# Design review: an antibody Fv against a DRBM domain-containing protein

Target, a DRBM domain-containing protein from Pseudomonadota (possibly one domain of it): MKKADPVLNYEEFPHLCYDVVKIEKAELPSGGSNGTCYRYVVANSVSSVTGYRQGTKREVTQYCAALIVDLNLRTIPKKKV

Starting Fv: VH: QVQLQQWGAGLLKPSETLSLTCAVYGGSLSGYYWSWIRQPPGKGLEWIGEIDHSGSTNYNPSLKSRVTMSVDTSKNQFSLKVSSVTAADTAVYFCARSLGPGLTLDVWGKGTTVTVSS VL: QSVLTQPPSASGTPGQRVSISCSGSSSNIGIVSVWWYQQLPGTAPKLLIFKNNYRPSGVPDRFSGSKSGTSASLAISGLRSEDEADYYCAARDVSLDMNVFGTGTKVTVL

The site centred on the target's D19–I23 strand. Around it lay Y10, E11, P14, H15 and C17, the A43–S45 stretch, and the helix bearing K57, T61, C64 and A65.

Every structure and binding effect described here was computed, and none was measured. Numbering runs sequentially along each chain and follows no antibody scheme. Binder residues are marked heavy-chain or light-chain, and unmarked residues belong to the target. Each variant was built on the incumbent, the best design up to that point, and compared with it.

## The central strand and its flanks

The first variant combined heavy-chain P101->R with light-chain V32->T. The proline had rested against D19, V21, A43 and N44, while the valine had no lasting contact. The variant was predicted to bind far more loosely than the starting design and was dropped. It could not be placed reliably on the target. A long, charged arginine may have suited the proline's niche poorly, but the mutations were not tested separately.

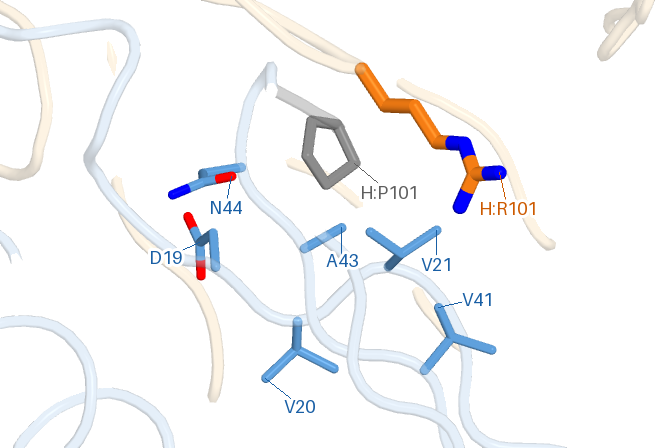
Heavy-chain P101->R near D19, V21, A43 and N44, with the old side chain gray, the new one orange and target residues blue. Each close-up shows one of several predicted models, with close polar atoms joined by dashes; the text follows the consensus of the predictions, so the two can differ.

Light-chain F50->S and K51->R changed a framework ring lying against Y10 and P14, and a lysine that bonded to the Y18 backbone and paired with D19. With these mutations, affinity was expected to hold about steady, and the starting design stayed. Serine made no stable contact, whereas arginine kept the lysine's interactions and added packing against Y10 and C17. The gain may have offset the loss.

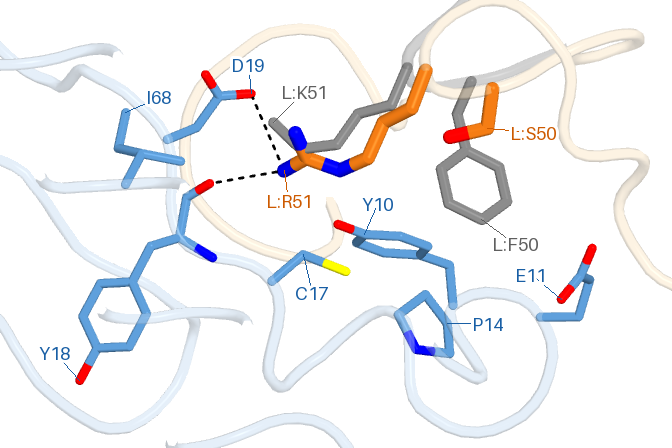
Light-chain F50->S and K51->R with Y10, P14, C17, Y18 and D19.

Light-chain V32->A and S95->D replaced residues that had no steady hold on the target. Set against the incumbent, this variant bound tighter in the prediction, and both mutations were carried forward. Alanine remained out of contact, while aspartate formed a salt bridge with R58. Charge pairing was the likelier explanation, though an indirect effect of the alanine could not be excluded.

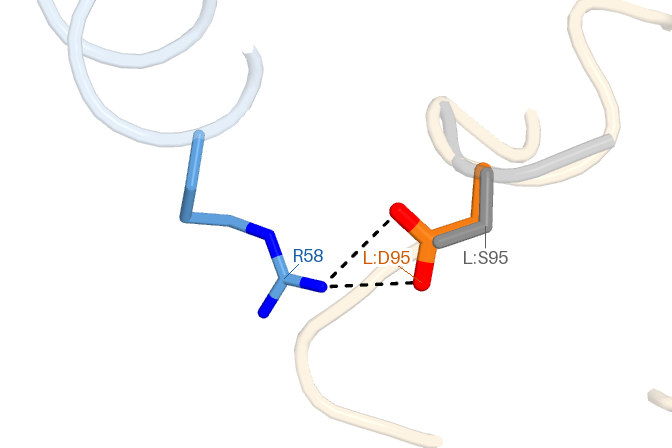
Light-chain S95->D beside R58.

## CDR-H3 at A43–S45

Heavy-chain P101->E altered only the proline that sat against D19, V21, A43 and N44. Computed affinity fell steeply, and the proline was retained. Glutamate merely grazed A43 and N44, and the Fv shifted. Light-chain D95 and D97 gained salt bridges to K57 and K22 respectively, but heavy-chain N58 lost its bond to V21, heavy-chain L99 left H15, and light-chain R92 left V20. A flexible acid near D19 was probably a poor substitute for a compact, nonpolar ring.

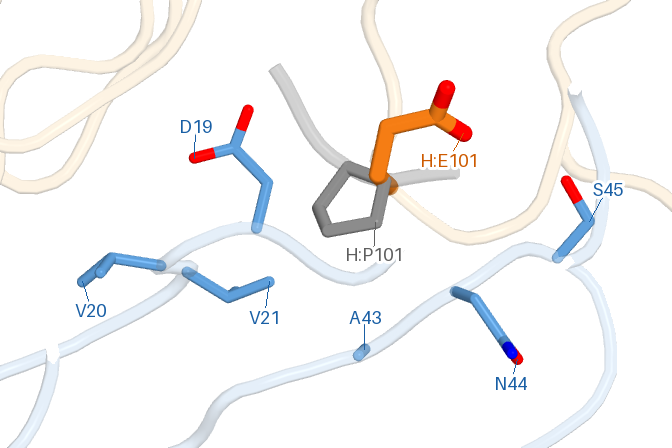
Heavy-chain P101->E among D19, V21, A43 and N44.

Heavy-chain G100->N added a side chain where the glycine backbone had hydrogen-bonded to S45. Predicted affinity was compromised, so glycine stayed. Asparagine bonded to the C17 backbone and lay against N44, but the S45 bond was gone. The loop may have depended on glycine's small size or backbone freedom.

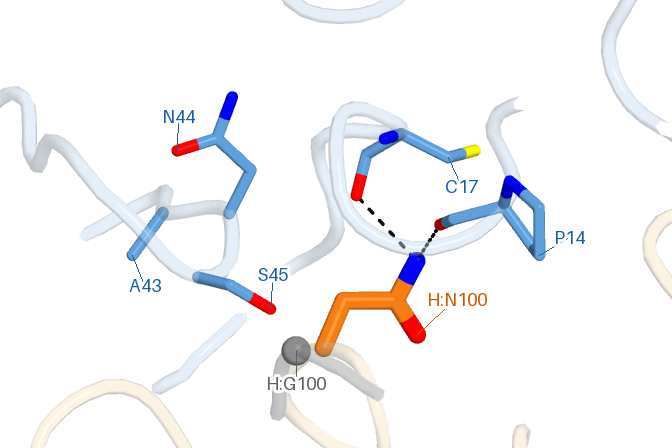
Heavy-chain G100->N with C17, N44 and S45.

## The basic edge at K22, K57 and R58

Light-chain S26->A, D95->E and D97->L came together. Light-chain S26 had brushed R58, light-chain D95 had formed a salt bridge with it, and light-chain D97 had lightly touched I23 and K57. The variant was predicted to be looser than the incumbent and was set aside. Alanine had no steady contact, glutamate leaned on K57 without a salt bridge, and leucine only skimmed K22. Heavy-chain N58 also lost its bond to the V21 backbone. The missing charge pair plausibly contributed, though no mutation was isolated.

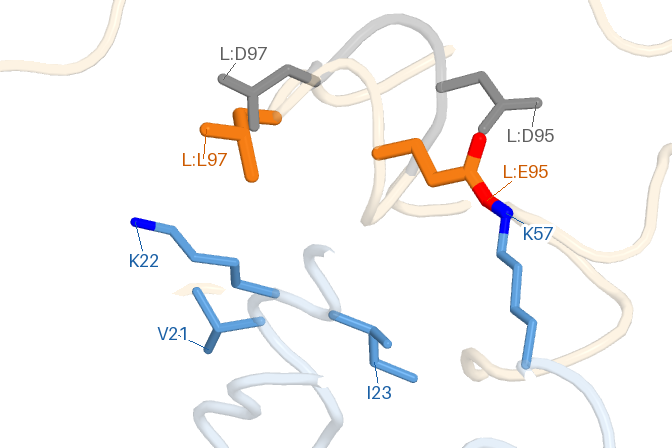
Light-chain D95->E and D97->L near K22, I23 and K57, with the old binder laid onto the new pose.

## The Y10–C17 patch

Heavy-chain T104->W accompanied light-chain K51->H and Y54->V. The threonine had lacked a stable contact, the lysine had engaged Y18 and D19, and the tyrosine had covered Y10 and E11. With all three in place, affinity was expected to rise, and the variant became the incumbent.

Tryptophan settled against P14 and C17, histidine hydrogen-bonded to Y10 and packed with Y10 and C17, and valine kept the tyrosine's partners. The pose shifted, bringing the heavy-chain L99 backbone to S45, heavy-chain L103 to N44 and light-chain I31 to V20. Hydrogen bonds from heavy-chain G31, N58 and G100 were lost. Burying more nonpolar surface may have outweighed the polar losses, but the credit belonged to the mutations as a set.

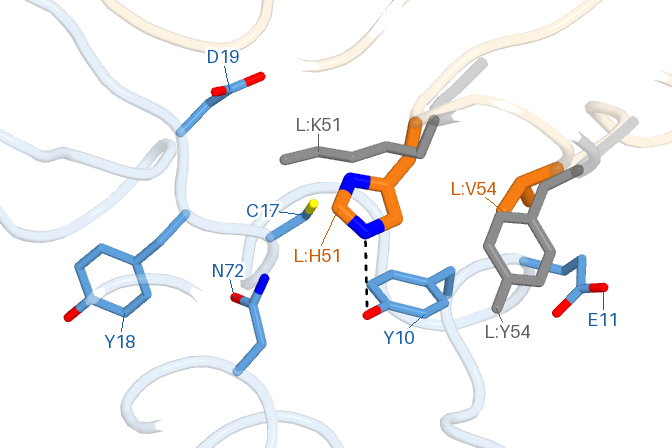
Light-chain K51->H and Y54->V with Y10, E11, C17 and D19.

## CDR-L3 at K22

Light-chain D97->P replaced an aspartate that by then formed a salt bridge with K22. The variant was modelled as binding tighter than the incumbent and took its place. Proline packed against K22 instead. An exposed salt bridge often yields little because water competes for both charges, and the ring may have steadied the loop while meeting the lysine's hydrocarbon stem.

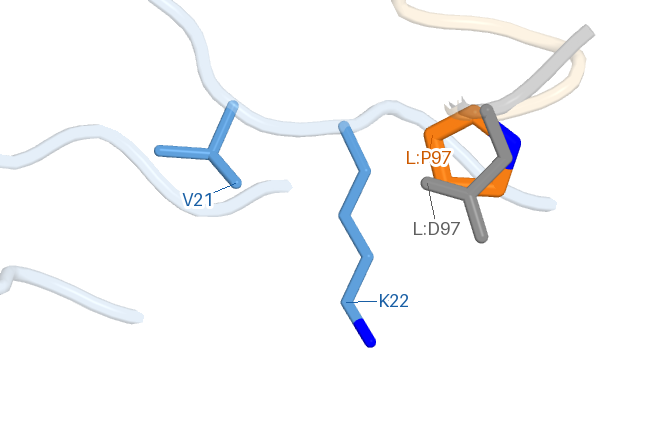
Light-chain D97->P beside V21 and K22.

## CDR-L1, CDR-L2 and their neighbours

Light-chain S33->V and V54->T modified a serine that bonded to D19 through backbone and side chain, and a valine lying against Y10 and E11. Computed affinity fell, and neither mutation was kept. The new valine preserved the backbone bond but could offer only packing in place of the hydroxyl's bond, while threonine still met Y10 and E11. Depriving D19 of a polar partner was a likely cost, although threonine may have shared responsibility.

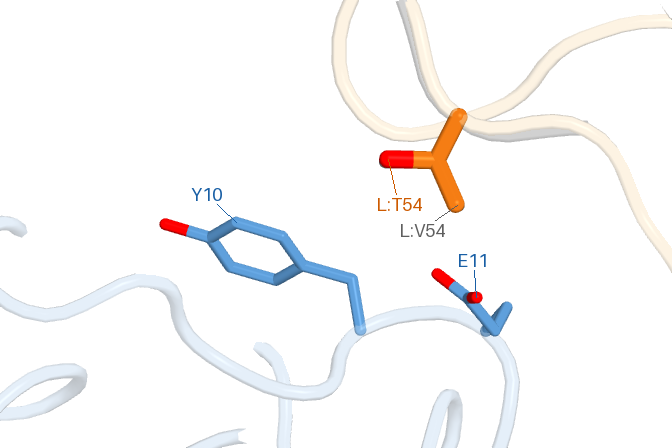
Light-chain V54->T beside Y10 and E11.

Light-chain I31->Y enlarged a residue nestled among V20, T61, C64 and A65. Predicted affinity was severely compromised, and isoleucine stayed. Tyrosine touched T61 and Q62 but no longer reached V20, C64 or A65. Its ring was probably too large for the nonpolar hollow between strand and helix.

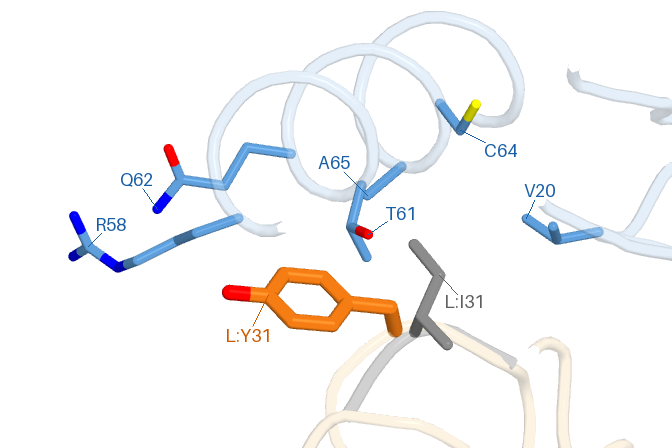
Light-chain I31->Y with V20, T61, Q62, C64 and A65.

Light-chain F50->V and V54->W changed the phenylalanine against Y10 and P14 and the valine against Y10 and E11. The prediction was for far looser binding, and the incumbent stood. Light-chain V50 made no steady contact, though the new tryptophan spanned Y10, E11 and P14. Heavy-chain L99 exchanged P14 and its S45 bond for H15, and heavy-chain W104 lost C17. Relocating the aromatic bulk seemed to disturb the adjoining CDR-H3 packing.

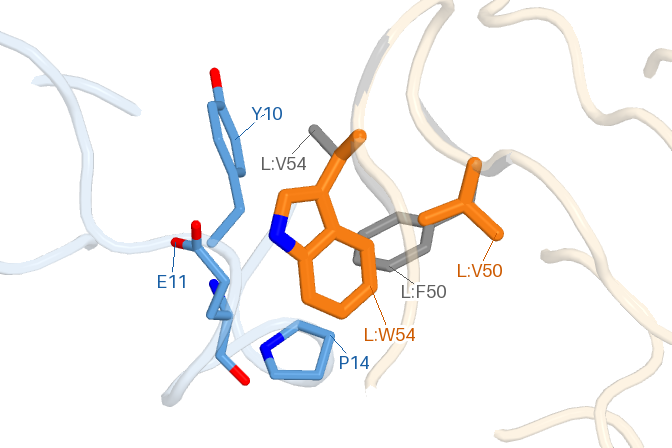
Light-chain F50->V and V54->W around Y10, E11 and P14.

Heavy-chain L103->H and light-chain I31->L replaced the leucine on N44 and the isoleucine among V20, T61, C64 and A65. Affinity was expected to stay roughly level, and the pair was not adopted. Histidine hydrogen-bonded to the C17 and A43 backbones, the new leucine kept all the isoleucine's partners, and light-chain R92 lost its packing with V21. The hollow apparently accepted another aliphatic residue of the same size.

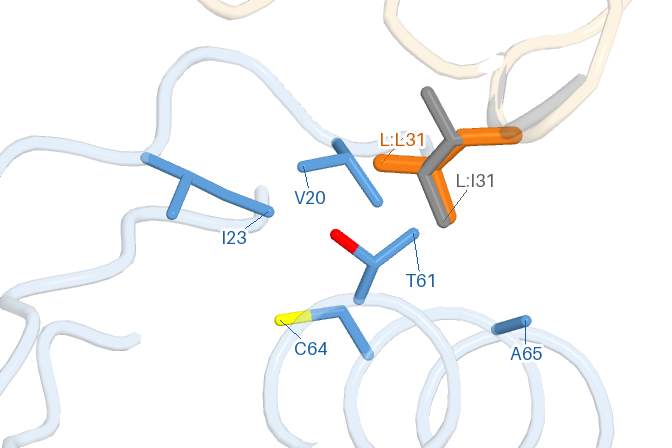
Light-chain I31->L among V20, T61, C64 and A65.

## Around V21, S45 and C17

Light-chain R92->H shortened a residue that lay against V21 and bonded to its backbone. Compared with the incumbent, the variant bound more weakly in the prediction, so arginine remained. Histidine preserved both interactions, but light-chain P97 lost its hold on K22. Arginine may have helped to arrange the rest of CDR-L3.

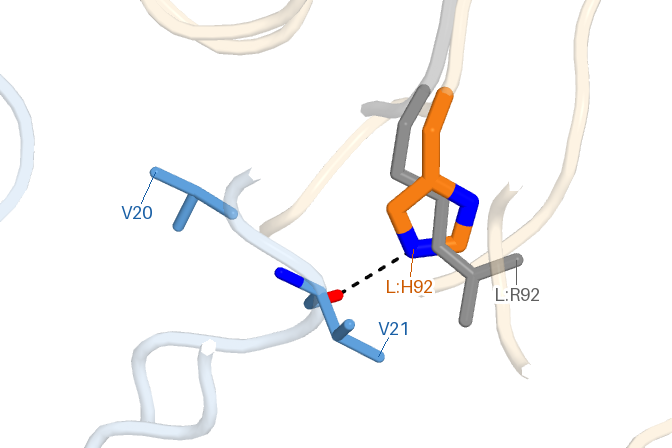
Light-chain R92->H beside V20 and V21.

Heavy-chain G31->N modified a CDR-H1 residue that only grazed S45. Computed affinity held about steady, and the incumbent was unchanged. Asparagine made a backbone hydrogen bond to S45, which apparently added little net benefit.

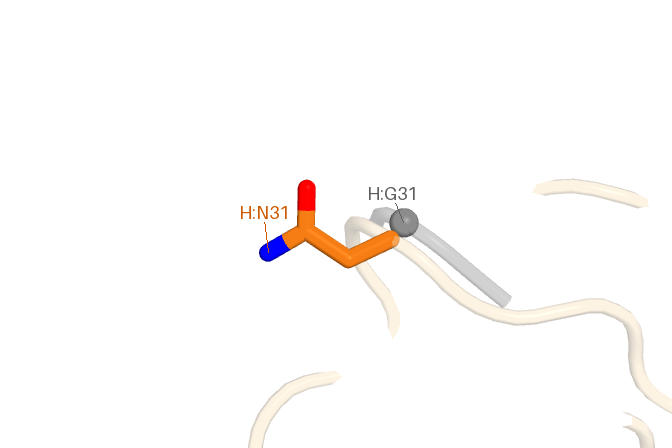
Heavy-chain G31->N, with no target residue near enough to be drawn.

Heavy-chain P101->M joined light-chain H51->Y and P97->D. The heavy-chain proline had touched V21 and A43, the histidine Y10 and C17, and the light-chain proline K22. Predicted affinity was badly compromised, and none of the mutations was retained. Methionine reached only A43, and aspartate scarcely met K22. Tyrosine still packed with Y10 and C17, trading the bond to Y10 for bonds to N72 and the Y18 backbone. Heavy-chain L103 lost N44, light-chain I31 lost A65, and light-chain V94 lost its backbone bond with I23. Removing both prolines may have loosened the loops, though the tyrosine's share was unknown.

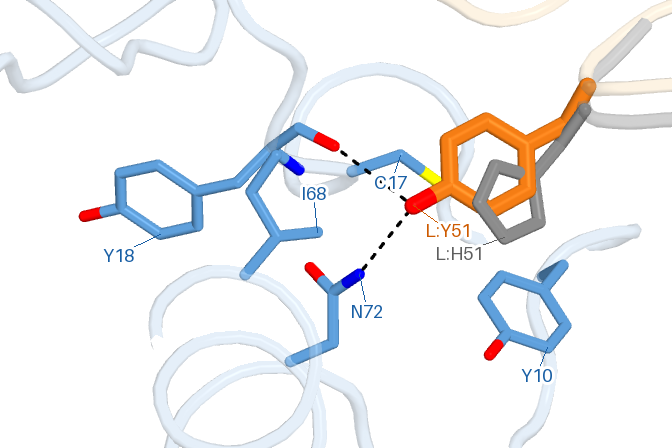
Light-chain H51->Y with Y10, C17, Y18 and N72.

## The rim at E11 and K57

Light-chain R55->L and D95->I replaced an arginine that brushed E11 and an aspartate now paired with K57. The variant was predicted to be on par with the incumbent, which stayed. Leucine remained marginal at E11, while isoleucine packed against I23 and K57. Light-chain I31 lost its packing with A65, as did light-chain R92 with V21. The new nonpolar contact may have balanced these losses and the missing salt bridge.

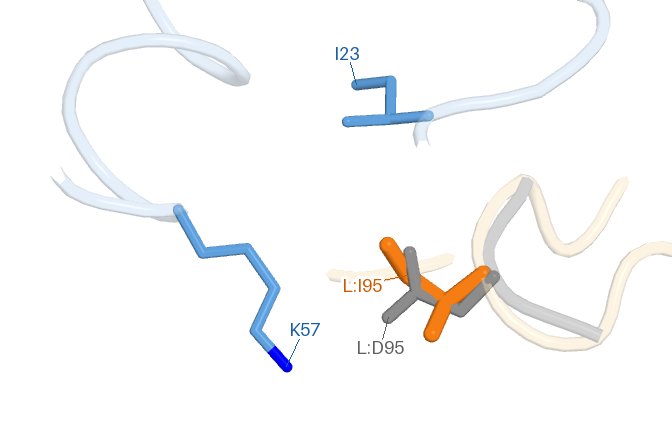
Light-chain D95->I beside I23 and K57.

Light-chain R55->N changed only that arginine at the fringe of E11. Affinity was expected to remain much the same, and the mutation was not kept. Asparagine touched E11 just as lightly, suggesting that the position contributed little.

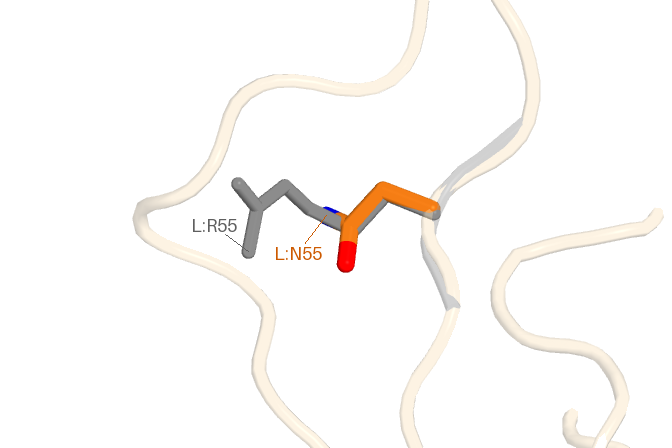
Light-chain R55->N, with no target residue close enough to appear.

## The whole interface

The best design carried heavy-chain T104->W and light-chain V32->A, K51->H, Y54->V, S95->D and D97->P. It was predicted to bind far more tightly than the starting Fv, and its interface was modelled with confidence.

Final Fv: VH: QVQLQQWGAGLLKPSETLSLTCAVYGGSLSGYYWSWIRQPPGKGLEWIGEIDHSGSTNYNPSLKSRVTMSVDTSKNQFSLKVSSVTAADTAVYFCARSLGPGLWLDVWGKGTTVTVSS VL: QSVLTQPPSASGTPGQRVSISCSGSSSNIGIASVWWYQQLPGTAPKLLIFHNNVRPSGVPDRFSGSKSGTSASLAISGLRSEDEADYYCAARDVDLPMNVFGTGTKVTVL

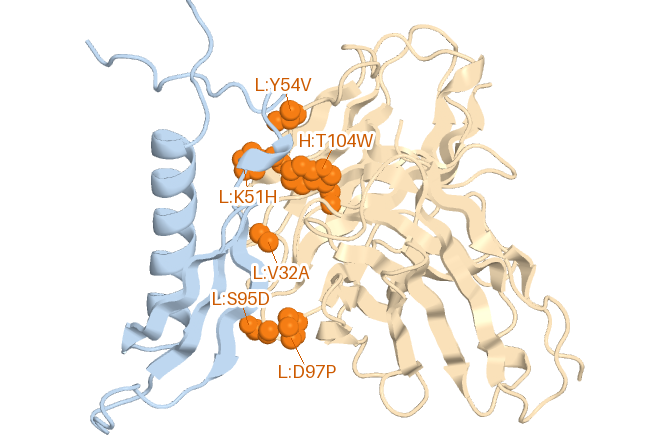
The final complex, with the target pale blue, the binder pale orange and side chains that differ from the start as orange spheres.

Over Y10, P14 and C17, the predictions favored a largely aromatic and nonpolar cover of heavy-chain L99 and W104 with light-chain F50, H51 and V54, although the evidence came from combined mutations. They also favored compact heavy-chain P101 against V21 and A43, glycine just before it, and a medium aliphatic side chain at light-chain 31 between V20 and the helix.

Along the central strand, the preferred arrangement had light-chain S33 hydrogen-bonding to D19, light-chain R92 at V21, light-chain V94 pairing backbones with I23, and light-chain P97 on K22. Aspartate at light-chain 95 suited the basic edge, though isoleucine was tolerated in one combination. Heavy-chain 31 and light-chain 55 appeared permissive.

The predictions argued against long or charged replacements for heavy-chain P101, a large ring at light-chain 31, and moving aromatic bulk from light-chain 50 to light-chain 54. Overall, they favored close nonpolar fit and preserved loop shape over extra hydrogen bonds or salt bridges gained at the expense of existing contacts.